# Mutating a nanobody against a molybdopterin synthase sulfur carrier subunit

Target, the molybdopterin synthase sulfur carrier subunit from Thermocladium: MRIKVWFLATLFNLAGDLWINMAVPDGATINDLLQAISNIKPAVIHAVMDGERLKRDYIITVNGRDIAFLSGSMTVLREGDEVAIFPSLILS

Starting nanobody, numbered sequentially: QVQLVESGGGSVQAGGSLRLSCAASGRTFRLTYVAWFRQAPGKERENVAVIEWSSGDTYYAESVKGRFTISRDNAKNTVYLQMNSLKPEDTAVYYCAAYEWDRYGSSLKYTNDYWGQGTQVTVSS

All structures and outcomes here are computed predictions, with no laboratory measurement behind them.

## Round 1

What follows from mutating the binder's Arg103 to Thr, Ser107 to Leu and Tyr110 to Trp, all in CDR3?

Prediction: The trio is predicted to destabilize the complex, so the starting design remains the incumbent. Arg103 originally rests against target Leu91, and Tyr110 against Trp6 and Glu82. The variant cannot be placed reliably, leaving the cause open.

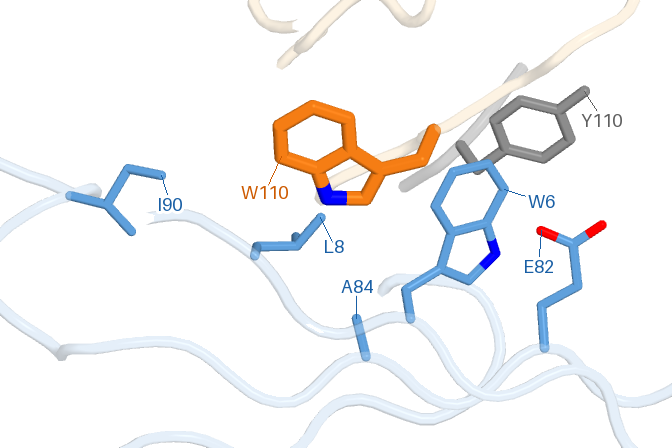
Tyr110 to Trp near target Trp6 and Glu82, with the old side chain gray, the new orange and target residues blue. These views use one predicted model apiece and draw its polar contacts as dashes; the discussion ignores those that don't recur across predictions.

## Round 2

How does Ser107 to Val fare?

Prediction: Predicted binding is unchanged, and serine stays. Ser107 only grazes the target's Gly64–Asp66 loop and Leu91. Valine sits against Gly64, apparently without benefit.

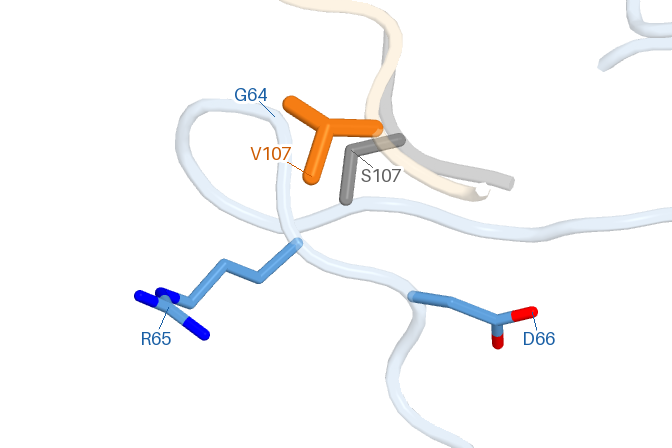
Ser107 to Val beside target Gly64, Arg65 and Asp66.

## Round 3

What about Tyr33 to Trp in CDR1, with Tyr99 to Trp and Arg103 to Tyr in CDR3?

Prediction: The calculation disfavors this set and yields no dependable pose. In the incumbent, Tyr33 contacts target Leu8, while Tyr99 lies against Trp6 and Leu18 and hydrogen-bonds to Trp19. Larger rings may crowd these sites, but no mutation is isolated.

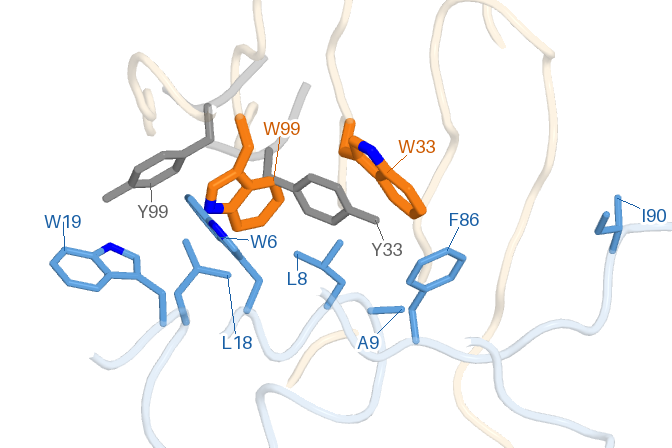
Tyr99 to Trp and Tyr33 to Trp near target Trp6, Leu8 and Trp19.

## Round 4

What does Ser107 to Asn do?

Prediction: Predicted binding holds level, and the incumbent stands. Asparagine meets target Gly64 and hydrogen-bonds to the Asp66 backbone, while binder Ser106 also bonds to Asp66. Extra hydrogen bonds need not pay, perhaps because they replace bonds to water.

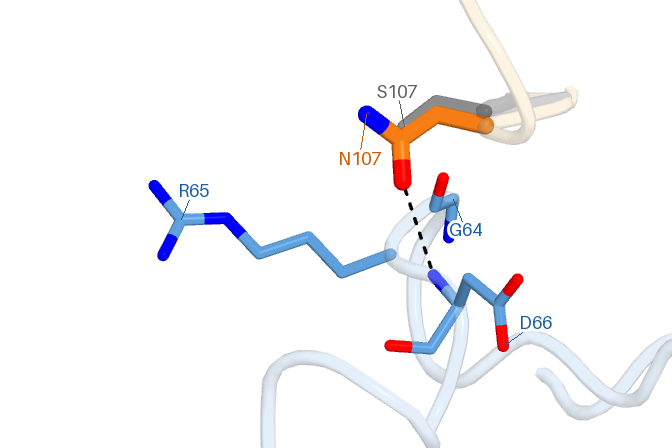
Ser107 to Asn beside target Gly64, Arg65 and Asp66.

## Round 5

What happens with Leu108 to Met in CDR3?

Prediction: This mutation is predicted to diminish binding and is dropped. Leu108 forms a backbone-to-backbone hydrogen bond with target Gly64 and nestles against Phe86 and Leu91. With methionine the pose becomes uncertain, suggesting that leucine's branched shape matters as well as its hydrophobicity.

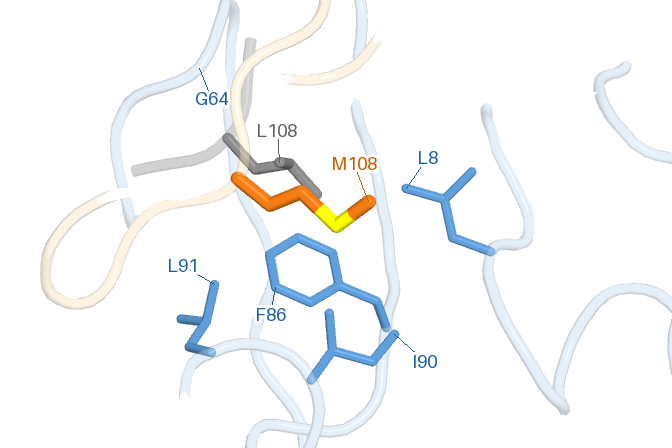
Leu108 to Met near target Gly64, Phe86 and Leu91.

## Round 6

How does Tyr110 to His compare?

Prediction: Predicted binding is greatly improved, making this the incumbent. Histidine keeps tyrosine's contacts with target Trp6 and Glu82 and adds a hydrogen bond to Glu82. The smaller ring probably positions a donor for the carboxylate while still covering the tryptophan.

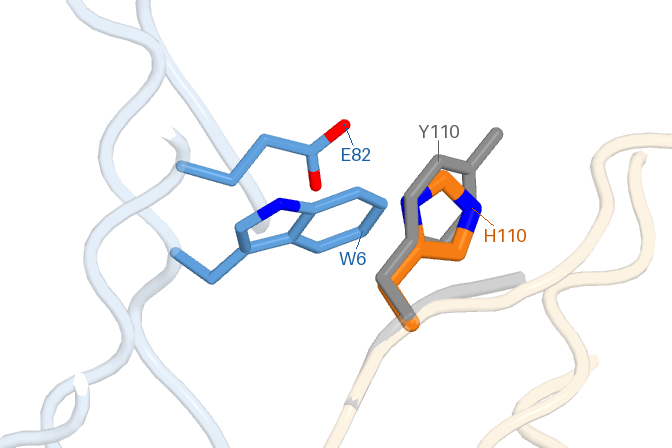
Tyr110 to His beside target Trp6 and Glu82.

## Round 7

With His110 in place, what does Ser107 to Gly do?

Prediction: Glycine is predicted to stabilize the complex and is carried forward. Serine, which by now hydrogen-bonds to the target's Gly64 backbone, gives way to a residue that merely brushes Thr61, Gly64 and Leu91. Binder Tyr104 gains contact with target Arg65, so glycine's flexibility may help CDR3 settle.

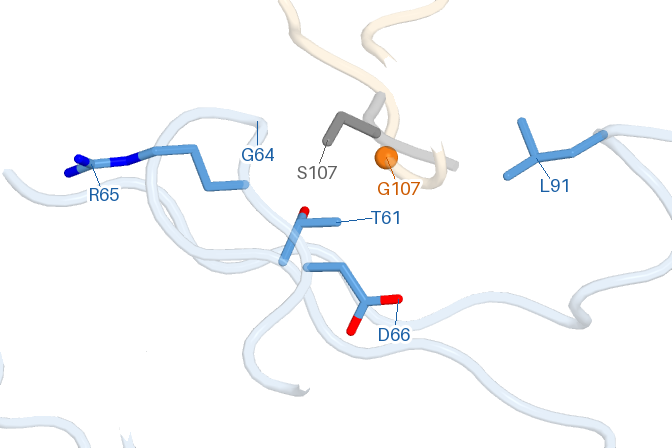
Ser107 to Gly near target Thr61, Gly64 and Arg65.

## Round 8

What comes of Tyr59 to Phe in CDR2, with Tyr99 to Trp and Gly107 to Trp?

Prediction: Predicted binding is sharply reduced, and no credible pose emerges. The incumbent's Tyr59 spans target Ala9, Thr10, Phe12 and Asn13, and its Tyr99 bonds to Trp19. Lost hydroxyls or added bulk could each be responsible.

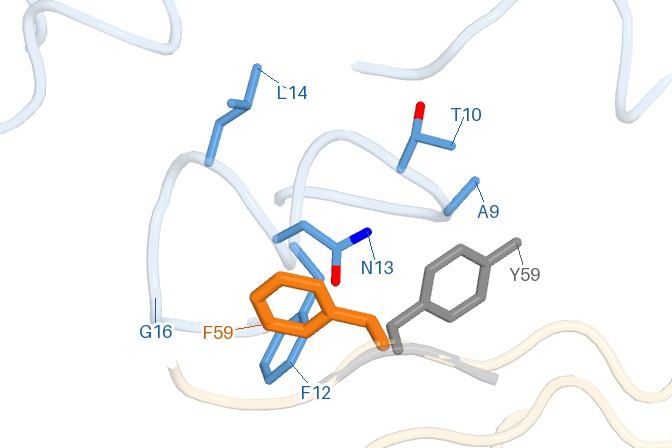
Tyr59 to Phe, overlaid on the earlier pose, near target Ala9, Thr10, Phe12 and Asn13.

## Round 9

What is the effect of Trp101 to Phe in CDR3?

Prediction: The calculation is indifferent, so tryptophan stays. Phenylalanine retains target Trp6 and Leu8 but loses Ala84. Nearby, binder Tyr104 trades Arg65 for a hydrogen bond to the Gly64 backbone, Ser106 meets Asp66, and Leu108's backbone bonds to Thr61. The smaller ring appears sufficient.

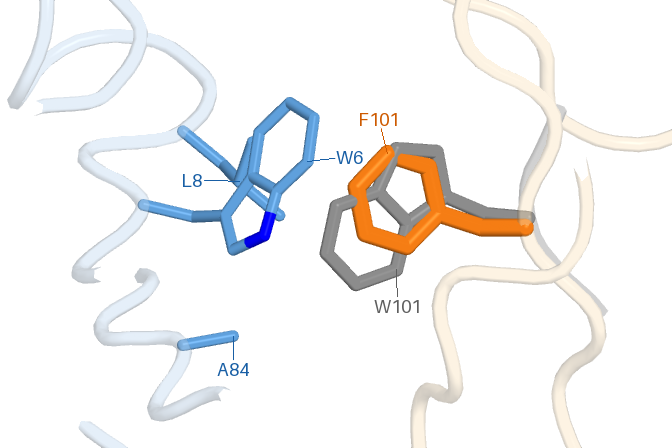
Trp101 to Phe beside target Trp6, Leu8 and Ala84.

## Round 10

How do Phe29 to Tyr in CDR1, with Tyr104 to Leu and Ser106 to Arg in CDR3, fare?

Prediction: Predicted binding is essentially unchanged, and none is kept. Position 29 makes no lasting target contact either way. Arginine, replacing a loosely engaged serine, reaches target Ile59 and forms a salt bridge with Asp66, while leucine surrenders most of Tyr104's contact with Gly64 and Arg65. Gain and loss may cancel.

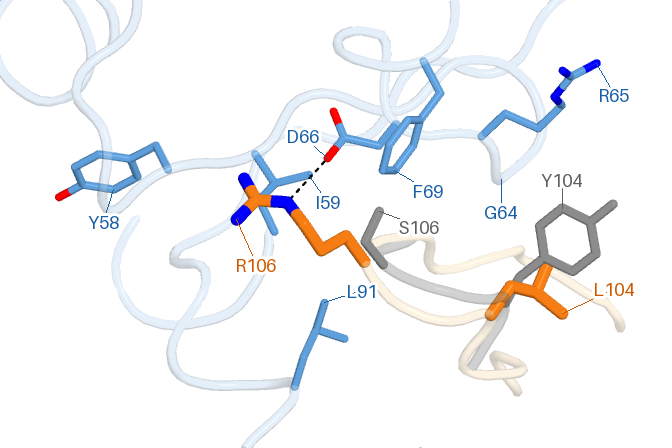
Ser106 to Arg and Tyr104 to Leu near target Ile59, Gly64, Arg65 and Asp66.

## Round 11

What about Arg103 to Thr, Ser106 to His and Leu108 to Lys?

Prediction: Together they are predicted to destabilize the complex severely. Threonine loses Arg103's packing and backbone hydrogen bond with target Leu91, while histidine touches Asp66. Lysine keeps Phe86 and bonds to Thr61 through its backbone, but loses Leu91 and the Gly64 bond. A charge probably suits this hydrophobic patch poorly, though the blame cannot be apportioned.

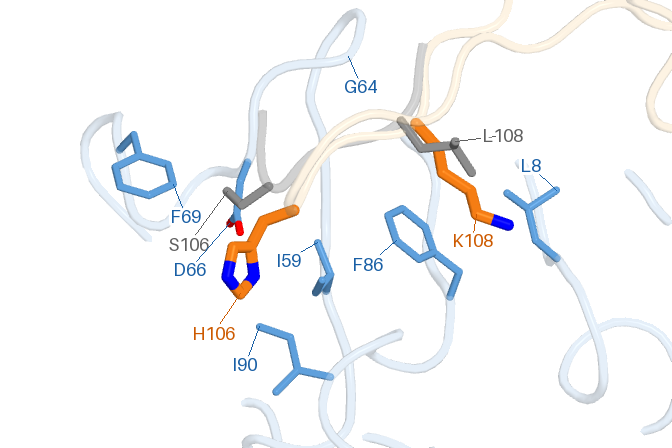
Leu108 to Lys and Ser106 to His near target Gly64, Asp66 and Phe86.

## Round 12

What results from Val50 to Thr and Tyr59 to Ser in CDR2, plus Gly107 to Val?

Prediction: The calculation strongly disfavors them. Threonine keeps target Phe12 and adds Leu18, and valine meets Gly64, but serine retains only Phe12 from Tyr59's broad footprint. Binder Tyr60 also loses its backbone bond to Asn13. New contacts from binder Tyr33 apparently cannot make up for this looser hold on the helix.

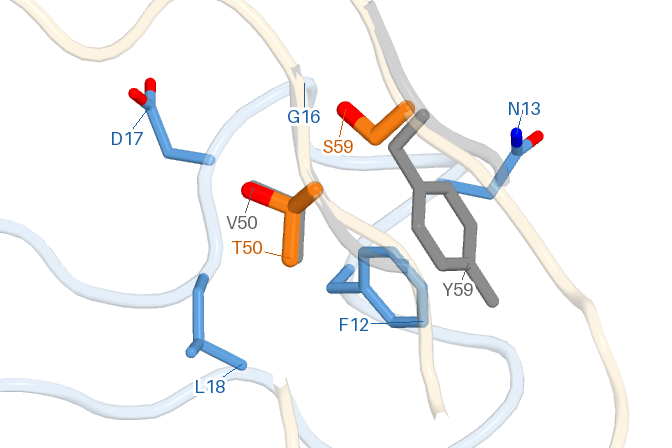
Tyr59 to Ser and Val50 to Thr, with the old binder overlaid on the new pose, near target Phe12, Asn13 and Leu18.

## Round 13

What does Leu31 to Ser in CDR1 do?

Prediction: Predicted binding is reduced, so leucine stays. Neither residue consistently touches the target, and binder Lys109 even gains contact with target Asn63. The contacts do not explain this result.

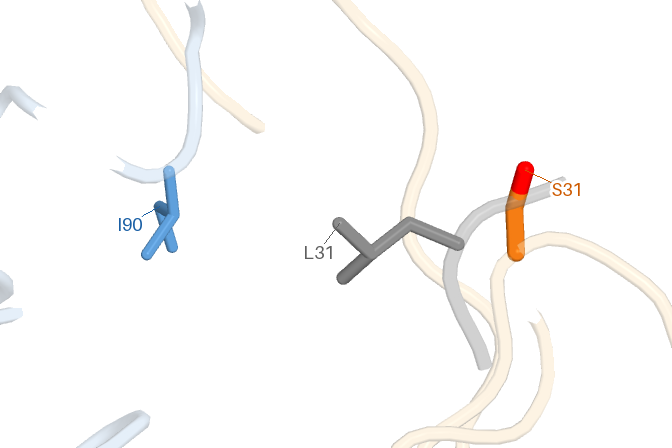
Leu31 to Ser, shown with target Ile90.

## Round 14

How do Arg103 to Gln, Leu108 to Tyr and His110 to Phe compare?

Prediction: They are predicted to diminish binding greatly, leaving no trustworthy pose. The replaced residues hold target Leu91, Phe86, Gly64 and Glu82. Phenylalanine cannot donate histidine's hydrogen bond, and tyrosine may overfill leucine's site, but their effects are inseparable.

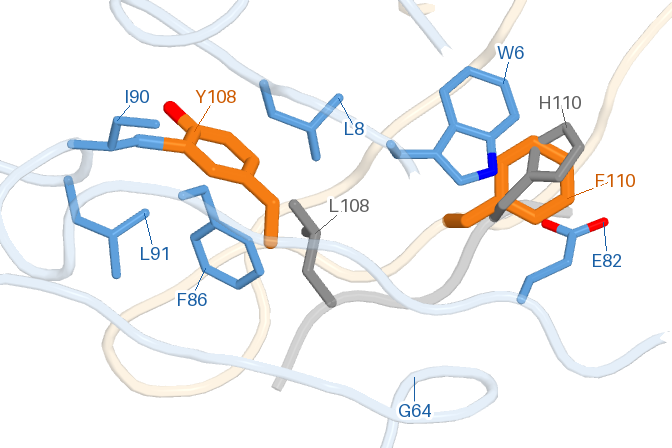
Leu108 to Tyr and His110 to Phe near target Trp6, Glu82, Phe86 and Leu91.

## Round 15

What happens with Tyr104 to Val, Gly107 to Val and His110 to Phe?

Prediction: Predicted binding falls steeply. Val104 lets go of target Gly64 and Arg65, though Val107 touches Gly64. Phe110 keeps Trp6 but loses Glu82 entirely, consistent with a need for a well-placed polar ring, although other mutations accompany it.

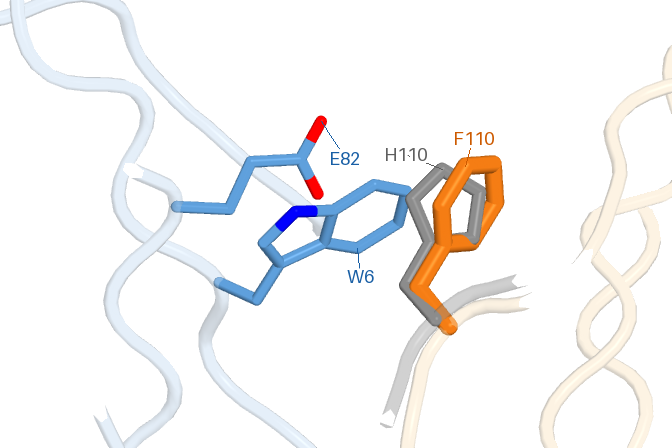
His110 to Phe beside target Trp6 and Glu82.

## Round 16

What about Ser54 to Arg and Thr58 to Ala in CDR2, with Trp101 to Phe?

Prediction: The combination is predicted to boost binding and becomes the incumbent. Positions 54 and 58 have no persistent target contact before or after, and Phe101 keeps target Trp6 and Leu8 while losing Ala84. Binder Val50 gains Leu18, Tyr104 trades Arg65 for a bond to the Gly64 backbone, and Ser106 meets Asp66, while Arg103 loses its bond to Leu91. Since Phe101 alone is neutral in round 9, the CDR2 mutations may help indirectly.

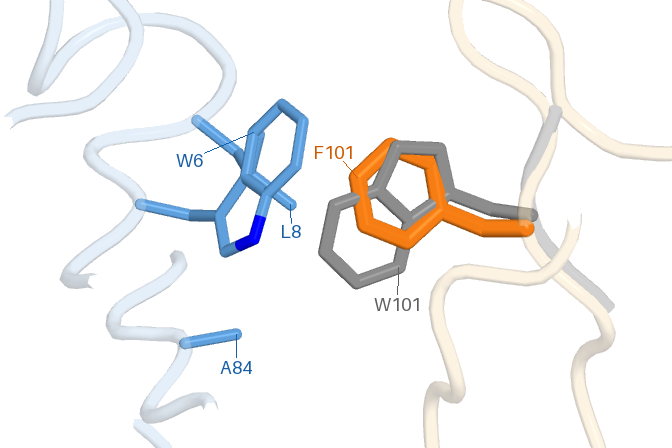
Trp101 to Phe near target Trp6, Leu8 and Ala84.

## Round 17

On this incumbent, how does Ser106 to Arg fare?

Prediction: It is predicted to destabilize the complex greatly and is discarded. Serine hydrogen-bonds to target Asp66, whereas arginine only skims Gly64. Binder Tyr104 and Leu108 lose their bonds to Gly64, and Leu108 its bond to Thr61. The salt bridge of round 10 does not form, suggesting that arginine's fit depends on the surrounding residues.

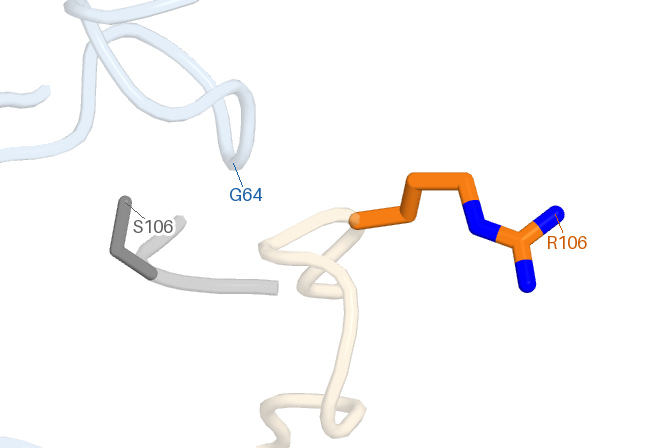
Ser106 to Arg, with the old binder overlaid on the new pose, near target Gly64.

## What the target wants

The best design comes from round 16 and carries Ser54 to Arg, Thr58 to Ala, Trp101 to Phe, Ser107 to Gly and Tyr110 to His. Its interface is confidently modelled, and its predicted binding is greatly improved over the start.

Final nanobody: QVQLVESGGGSVQAGGSLRLSCAASGRTFRLTYVAWFRQAPGKERENVAVIEWRSGDAYYAESVKGRFTISRDNAKNTVYLQMNSLKPEDTAVYYCAAYEFDRYGSGLKHTNDYWGQGTQVTVSS

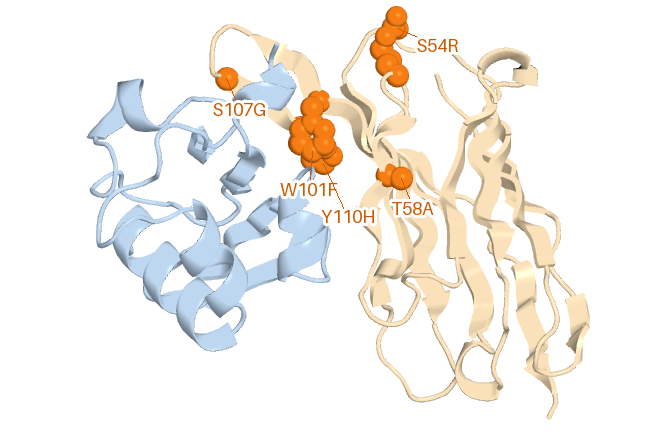
The final complex, with the target pale blue, the binder pale orange and mutated side chains as orange spheres.

The predictions favor aromatic cover for the target's Trp6, Leu8 and Trp19, supplied by binder Tyr33, Tyr99 and either Phe or Trp at 101. Binder His110 offers a compact ring against target Trp6 and a hydrogen bond to Glu82.

At the target's Gly64–Asp66 loop, they favor a small polar Ser106 and a flexible Gly107 in the binder. Leu108 pairs with the loop's backbone and fits against target Phe86 and Leu91, with Tyr104 and Arg103 supporting it nearby. Around target Phe12 and Asn13, the favored design keeps Tyr59's broad ring, hydrophobic Val50 and Tyr60's backbone bond.

The calculations argue against methionine at binder position 108, serine at 31 and, in the final context, arginine at 106. Evidence from combined mutations also cautions against tryptophan at 99, phenylalanine at 110, shrinking Tyr59, replacing Arg103, and charge or extra bulk at 108.